# Reading a minibinder's interface with a GntR-family regulator

The starting design is a 91-residue minibinder that rests its second and fourth helices against the target, while its N-terminal loop reaches across a neighboring patch. The target is a putative GntR-family transcriptional regulator from Bacillota. Every structure and binding outcome here comes from computation, not experiment.

Target sequence: MDFNENLPIYIQIMNLLKSKMVSGEISGGDKLPSVREFSKELKVNPNTIQRAYQELEREELVFTQRGMGTFVTEDIEIIKMLKKNMATNVVNNFLMEMKKLGFNSNEIIEIVSEWVEKEERE

Starting binder: SLDFFGWDPEDILEYALEEADNKEIVKEGAFMLLLFEEKDFILELASYSKKAKKYAIEGLREFIEIFEAAGGKENLEQKKEFLKVLEELEQ

Backbone model:
């Protein structure tokens, strides 16, 4: 896995796991890989995996059961809020970039509608 | 599989000693004890038996290999400390 040099690696690992949670690739109650397994898989220092897991637990997205491992939260409302927050960031960035290109709100709506219709035909 | 994340280091050592013939438990224990910088616990685990020593060394080697693969030049001081533990066991 290639990491962006401009962002701390532990945050990128958090973002990777958050994306899997909101997409349903990993579900509530699923076990995350151990620190040892994940550090080997990603070729990342074990301390960095530890930091990522601790921060995810602080955000209540995962919980640790001693002897069993680290698991994705079963609280559906927490995952729904995470998904909403991530989607909000995507929309805000999109709107910001479109406005830099000179599009107003109505034009943005028209472009999005056109692209959605085009994708449905395929 | 057993995951020592979230365990106190003393409990990791105690459990790994109870399961000293289990390769994966001792490897996981040594790996995590190195992460927690518990050199004395690693030495105690490795001194328990010939099998425990072998498995602990394998865990430490795996940790160091991952650490080097992750870009090695960072944290040179920490890498030296990890290597010292491994060298002591291999003597």
């Amino acid at each position: 896995m290639d990491f962006n040099e401009n962002l701390p690696i532990y945050i990128q690992i958090m973002n990777l796991l958050k994306s899997k949670m909101v997409s349903g690739e990993i579900s509530g109650g699923d076990k995350l890989p151990s620190v040892r397994e994940f550090s080997k898989e990603l070729k990342v220092n074990p301390n960095t995996i530890q930091r990522a897991y601790q921060e995810l637990e602080r955000e209540e997205l995962v919980f640790t059961q001693r002897g069993m491992g680290t698991f994705v939260t079963e609280d559906i409302e927490i995952i729904k809020m995470l998904k909403k927050n991530m989607a909000t960031n995507v929309v805000n960035n999109f709107l910001m970039e479109m406005k830099k290109l000179g599009f107003n709100s109505n034009e943005i709506i028209e472009i999005v509608s056109e692209w959605v219709e085009k994708e449905e035909r395929e | 599989s057993l995951d020592f994340f979230g365990w106190d280091p003393e409990d990791i050592l105690e459990y790994a000693l109870e399961e000293a013939d289990n390769k994966e438990i001792v490897k996981e224990g040594a790996f995590m004890l190195l992460l927690f910088e518990e050199k004395d616990f690693i030495l105690e685990l490795a001194s328990y038996s010939k099998k425990a020593k072998k498995y602990a060394i394998e865990g430490l080697r795996e940790f160091i290999e991952i650490f080097e693969a992750a870009g090695g030049k960072e944290n040179l001081e920490q890498k030296k400390e990890f290597l010292k533990v491994l060298e002591e066991l291999e003597q």

The two helices gather around the target's R36 and P46, and the loop lies along its V35, Y53 and G67. Each trial mutates the best binder so far, called the template.

## W7→D

The binder's W7, in the N-terminal loop, lies against target R66 and G67. Would dropping W7→D from the panel mean missing a better binder? No, predicted binding is about the same, and the template stays. Aspartate only grazes target Q50, but binder F4 and Y15 now reach target G67, perhaps compensating.

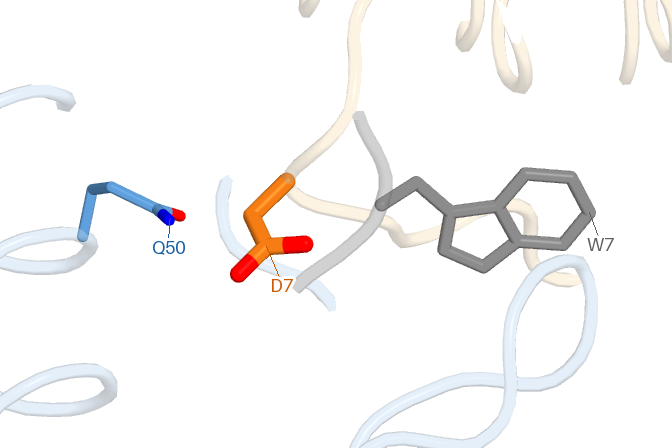
W7→D near target Q50, with the old binder overlaid on the new pose: old side chain gray, new one orange, target residues blue. In every panel, a dashed line is a polar contact in that particular model; the text goes by what most predictions agree on, which may be fewer bonds.

## K27→I

In helix 2, binder K27 presses against target R36. What does K27→I do to affinity? It raises the predicted affinity and enters the template. Isoleucine hardly touches the arginine, so the benefit probably comes from removing repulsion between two positive charges.

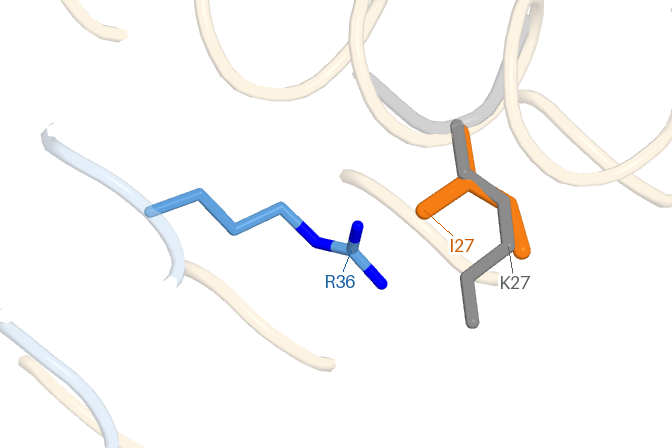
K27→I beside target R36.

## D3→S/W7→N/I66→S

Binder D3 forms a salt bridge with target K31 and touches S34 and G69. Binder W7 covers target R66 and G67, while I66, in helix 4, meets target S39 and K40. Is D3→S/W7→N/I66→S harmful or helpful? Harmful, the prediction says.

The binder shifts. Its N7 hydrogen-bonds to target Q50, but the salt bridge goes and its F5 leaves target V35, Q50 and Y53. That lost packing may matter, though no single mutation can be blamed.

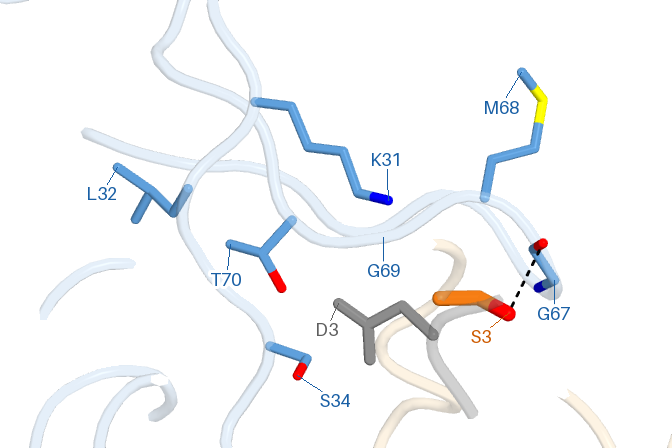
D3→S with target K31, S34 and G67 through T70.

## F5→Y/I27→A/I66→A

The binder's loop residue F5 nestles against target V35, Q50 and Y53. Its I27 skims target R36, and its I66 meets target S39 and K40. Does F5→Y/I27→A/I66→A leave binding intact? No, predicted binding is badly impaired. The complex cannot be modelled reliably, so contacts cannot tell us whether the added hydroxyl or the trimmed side chains are responsible.

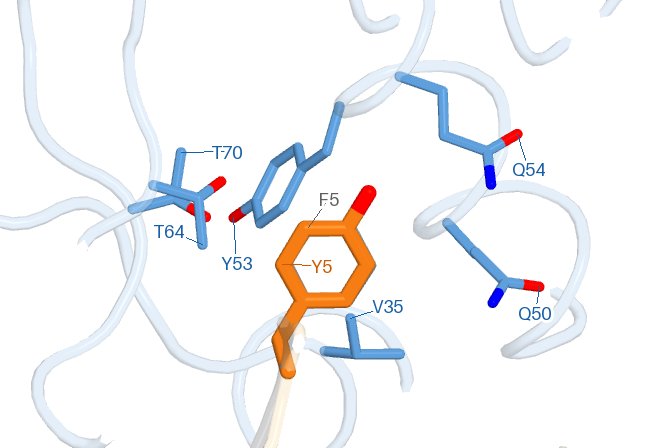
F5→Y with target V35, Q50, Y53 and Q54.

## L2→Y

Near the start of the binder's loop, L2 only brushes target G67. What does L2→Y do to the strength of the complex? It is predicted to strengthen it, and joins I27 in the template.

Tyrosine settles against target G67, binder D3 gains a backbone-to-backbone hydrogen bond with that glycine, and binder F5 reaches target T64. Glycine leaves its backbone accessible to a flat ring, which may help seat the whole loop.

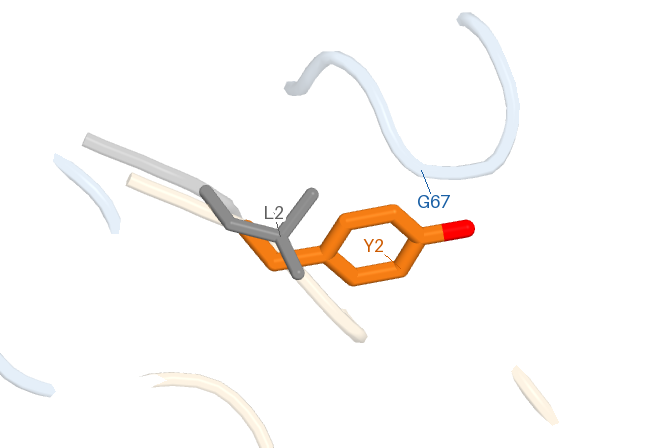
L2→Y beside target G67.

## F31→V

From helix 2, binder F31 spans target R36 and P46. Would skipping F31→V cost us a better binder? No, predicted binding declines steeply. No trustworthy pose emerges, though a plausible guess is that valine is too short to fill the ring's place.

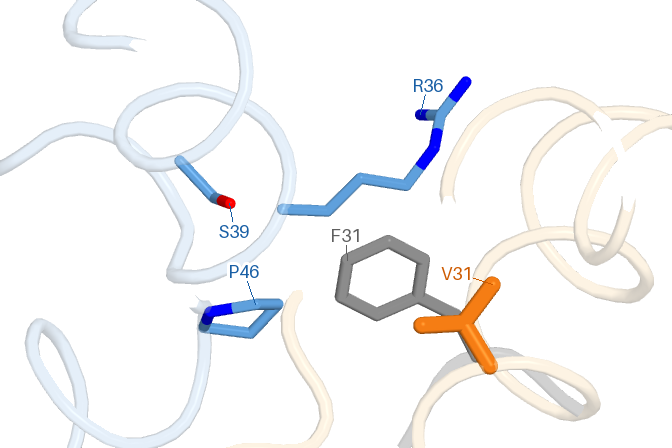
F31→V with target R36, S39 and P46.

## F5→I/F31→W/L35→H

Binder F5 contacts target V35, Q50, Y53, Q54 and T64. In helix 2, binder F31 covers target R36 and P46, and binder L35 meets target P46, N47 and Q50. What does F5→I/F31→W/L35→H do to affinity? It sharply lowers the computed affinity.

Tryptophan adds target S39, and histidine hydrogen-bonds to target N47 and Q50, but isoleucine keeps only V35 and Y53 of the ring's partners. New polar bonds may not repay the lost packing, although the three effects cannot be separated.

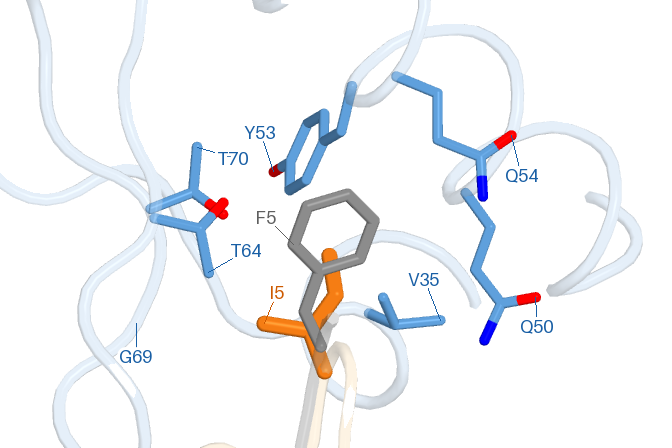
F5→I with target V35, Q50, Y53 and G69.

## D3→K

Binder D3 touches target S34 and G69, and its backbone bonds to target G67. Is D3→K harmful or helpful? Harmful to predicted binding. Lysine gains a salt bridge with target E37, but it lies against the positive target K31 and the backbone bond disappears. Those costs probably outweigh the new pairing.

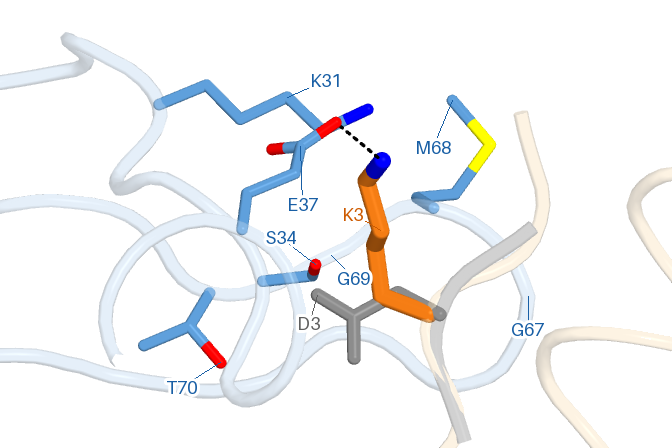
D3→K among target K31, S34, E37 and G69.

## F31→H

Binder F31 lays its ring across target R36 and P46. Does F31→H leave binding intact? No, modelled binding suffers greatly. Histidine keeps the arginine but loses the proline, and binder M32 comes off target V35. A smaller, more polar ring seems a poor match for proline's nonpolar surface.

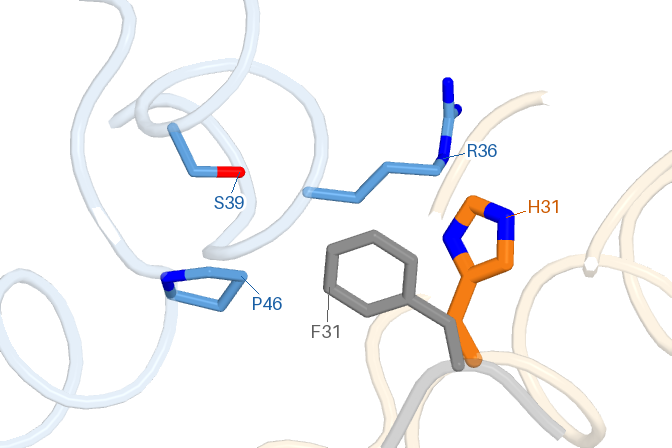
F31→H with target R36, S39 and P46.

## W7→Y

Back in the loop, binder W7 rests on target R66 and G67. What does W7→Y do to the strength of the complex? Nothing notable is predicted, so tryptophan stays. Tyrosine holds the arginine and hydrogen-bonds to the glycine's backbone, while binder D3 loses its own bond there, possibly an even trade.

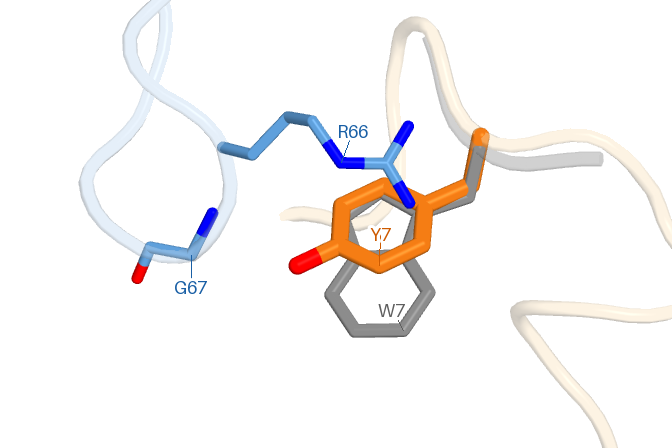
W7→Y beside target R66 and G67.

## E62→R

In helix 4, binder E62 leans on target R36 and forms a salt bridge with it. Would discarding E62→R mean overlooking a better binder? No, expected binding falls a long way. Two arginines now sit together, and binder E24 also loses its bridge to target R36. Charge repulsion is the likely cause.

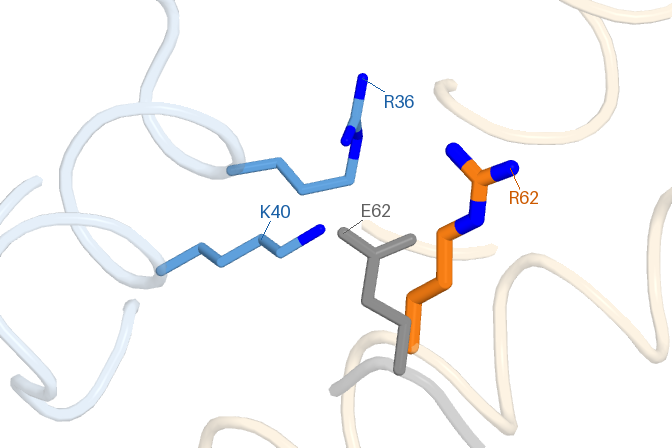
E62→R with target R36 and K40.

## F36→L/F41→K/A69→E

Binder F36 (helix 2) grazes target Q50, binder F41 (helix 3) has no consistent target contact, and binder A69 (helix 4) skims target K43. What does F36→L/F41→K/A69→E do to affinity? It raises the predicted affinity, and all three enter the template.

The new side chains touch the target no more than the old ones, so contacts do not explain the gain. Glutamate near target K43 might offer some attraction, but none of these mutations is tested alone.

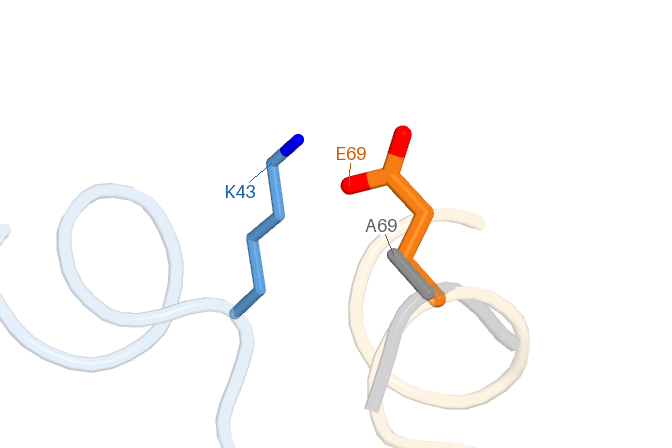
A69→E near target K43.

## F5→M

Binder F5 sits against target V35, Q50, Y53 and Q54. Is F5→M harmful or helpful? Very harmful, by prediction. Methionine retains only target Q50, and binder D3 loses its backbone bond. Hydrophobicity alone seems insufficient on a patch that accommodates a broad, rigid ring.

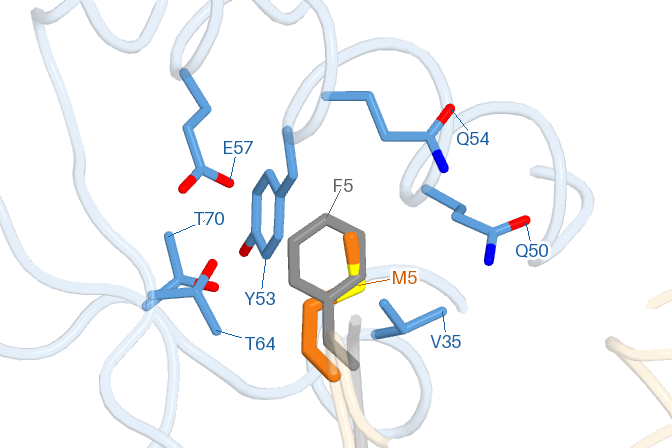
F5→M with target V35, Q50, Y53 and Q54.

## E62→D

Binder E62 offers target R36 both packing and an opposite charge. Does E62→D leave binding intact? No, it impairs predicted binding. Aspartate bridges to both target R36 and K40, but the packing on the arginine goes and several loop contacts loosen. Glutamate's extra carbon probably matters alongside its charge.

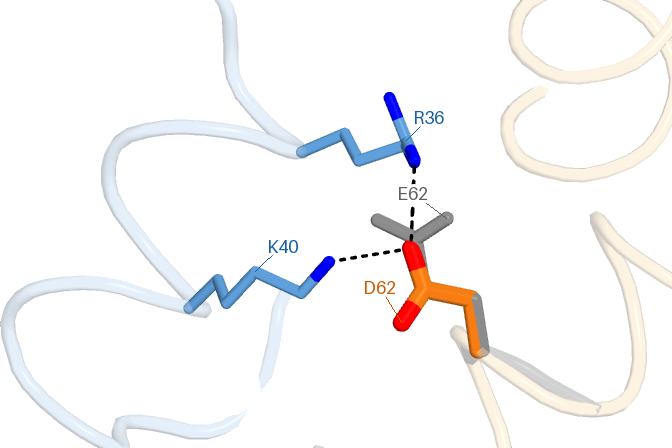
E62→D with target R36 and K40.

## F67→E

In helix 4, binder F67 rests against target N45. What does F67→E do to the strength of the complex? It weakens the modelled complex. Glutamate hydrogen-bonds to the asparagine, but binder A70 loses contact with it. Covering this residue may be worth more than a bond that competes with water.

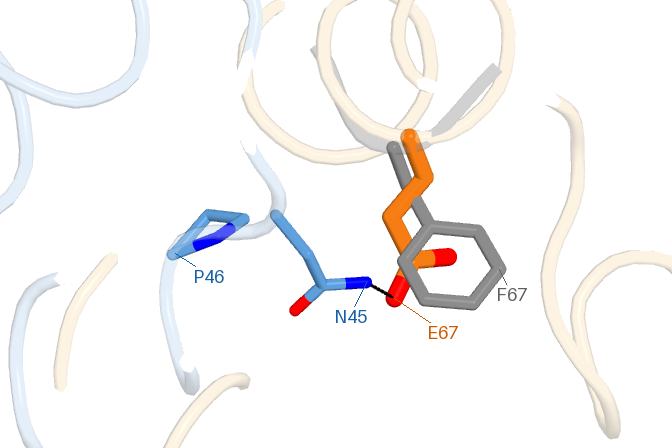
F67→E beside target N45 and P46.

## Y2→H

The binder's Y2 lies on target G67. Would leaving out Y2→H mean missing a better binder? No, predicted binding drops heavily. Histidine scarcely reaches the glycine, and binder D3 loses both its backbone bond and its contact with target G69. This supports the idea that the larger ring steadies the loop.

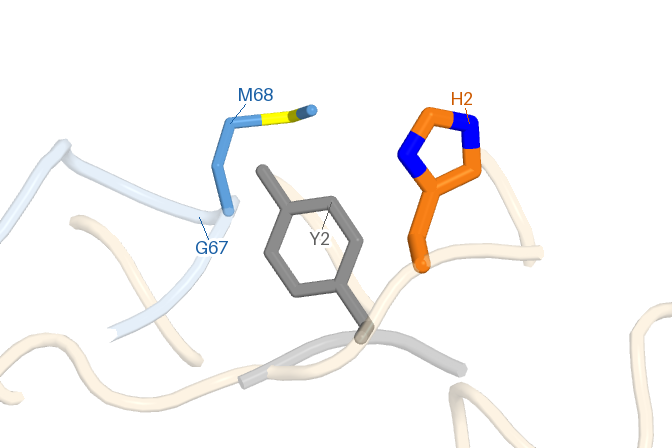
Y2→H beside target G67 and M68.

## F5→V/E62→D/A70→T

Binder F5 covers target V35, Q50, Y53 and Q54, and binder E62 pairs with target R36. Binder A70, in helix 4, touches target V44 and N45. What does F5→V/E62→D/A70→T do to affinity? It greatly lowers the expected affinity.

Valine keeps only target V35 and Y53, aspartate bridges to target R36 and K40, and threonine adds target K43. E62→D is unfavorable alone, and losing the ring plausibly compounds it, while threonine's effect is unknown.

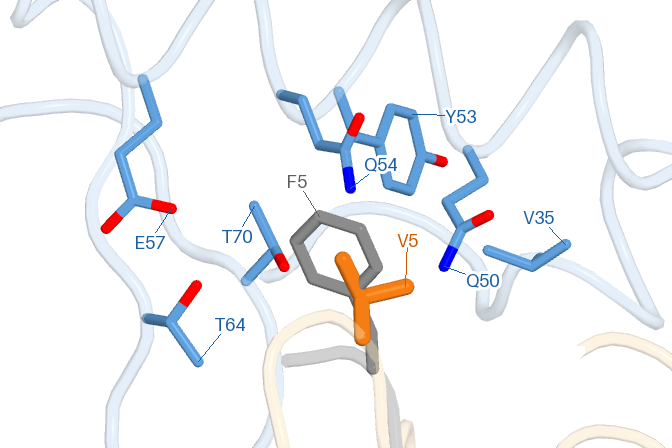
F5→V with target V35, Q50, Y53 and Q54.

## F5→S

Binder F5 stretches from target V35 to the helix bearing Q50, Y53 and Q54. Is F5→S harmful or helpful? Harmful, according to the prediction. Serine leaves that patch for target G69, and binder D3 swaps its backbone bond for a salt bridge with target K31. Lost ring packing is again the likely cost, though the contacts do not clearly explain why serine does less damage than methionine.

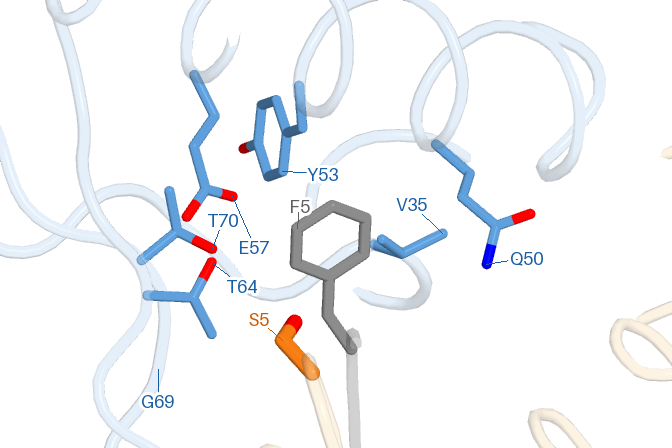
F5→S with target V35, Q50, Y53 and G69.

## L35→F

In helix 2, binder L35 fits against target P46, N47 and Q50. Does L35→F leave binding intact? No, computed binding is severely impaired. Phenylalanine touches the same three residues, but binder I66 loses target P46, and binder Y2 and D3 lose their hold on target G67. The bulkier side chain may pry other parts of the interface apart.

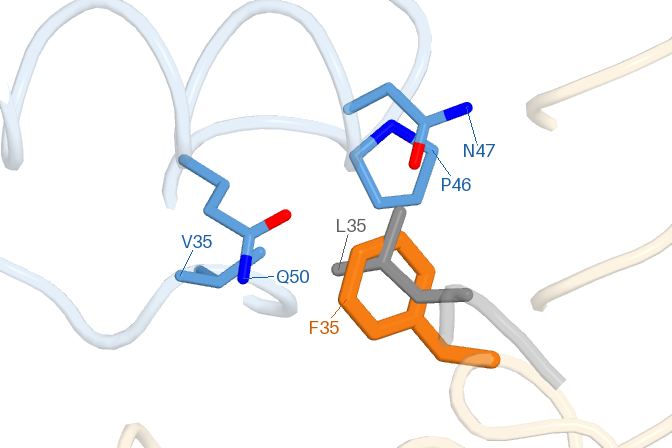
L35→F with target V35, P46, N47 and Q50.

## What this target wants from a binder

The best design carries L2→Y/K27→I/F36→L/F41→K/A69→E. It is predicted to bind far better than the start, and its interface is modelled with confidence.

Final binder: SYDFFGWDPEDILEYALEEADNKEIVIEGAFMLLLLEEKDKILELASYSKKAKKYAIEGLREFIEIFEEAGGKENLEQKKEFLKVLEELEQ

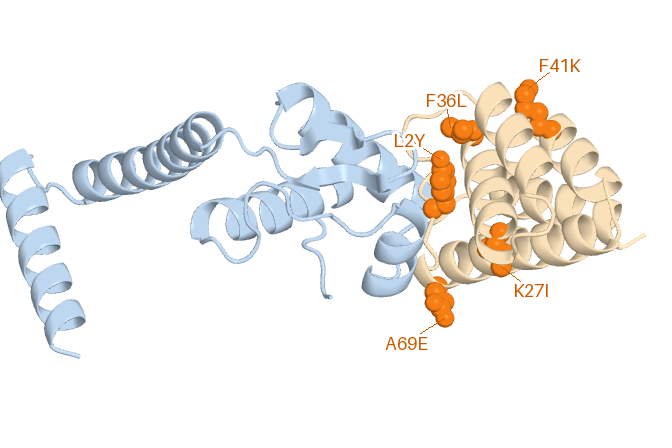
The final complex, with the target pale blue, the binder pale orange and side chains that differ from the start as orange spheres.

In the binder's loop, the predictions favor tyrosine at position 2 against target G67, aspartate at 3 with its backbone bonded to that glycine, and phenylalanine at 5 across target V35, Q50, Y53 and Q54. Position 7 is more forgiving, accepting aspartate or tyrosine with little change.

On the binder's helices, they favor well-fitted nonpolar side chains: phenylalanine at 31 and leucine at 35 around target P46, and phenylalanine at 67 over target N45. Target R36 is best served by glutamate at binder position 62 and an uncharged residue at 27.

The predictions argue against positive charges beside target R36, smaller side chains at binder positions 2, 5 and 31, and extra bulk at 35. They also discourage giving up packing for an added hydrogen bond or salt bridge.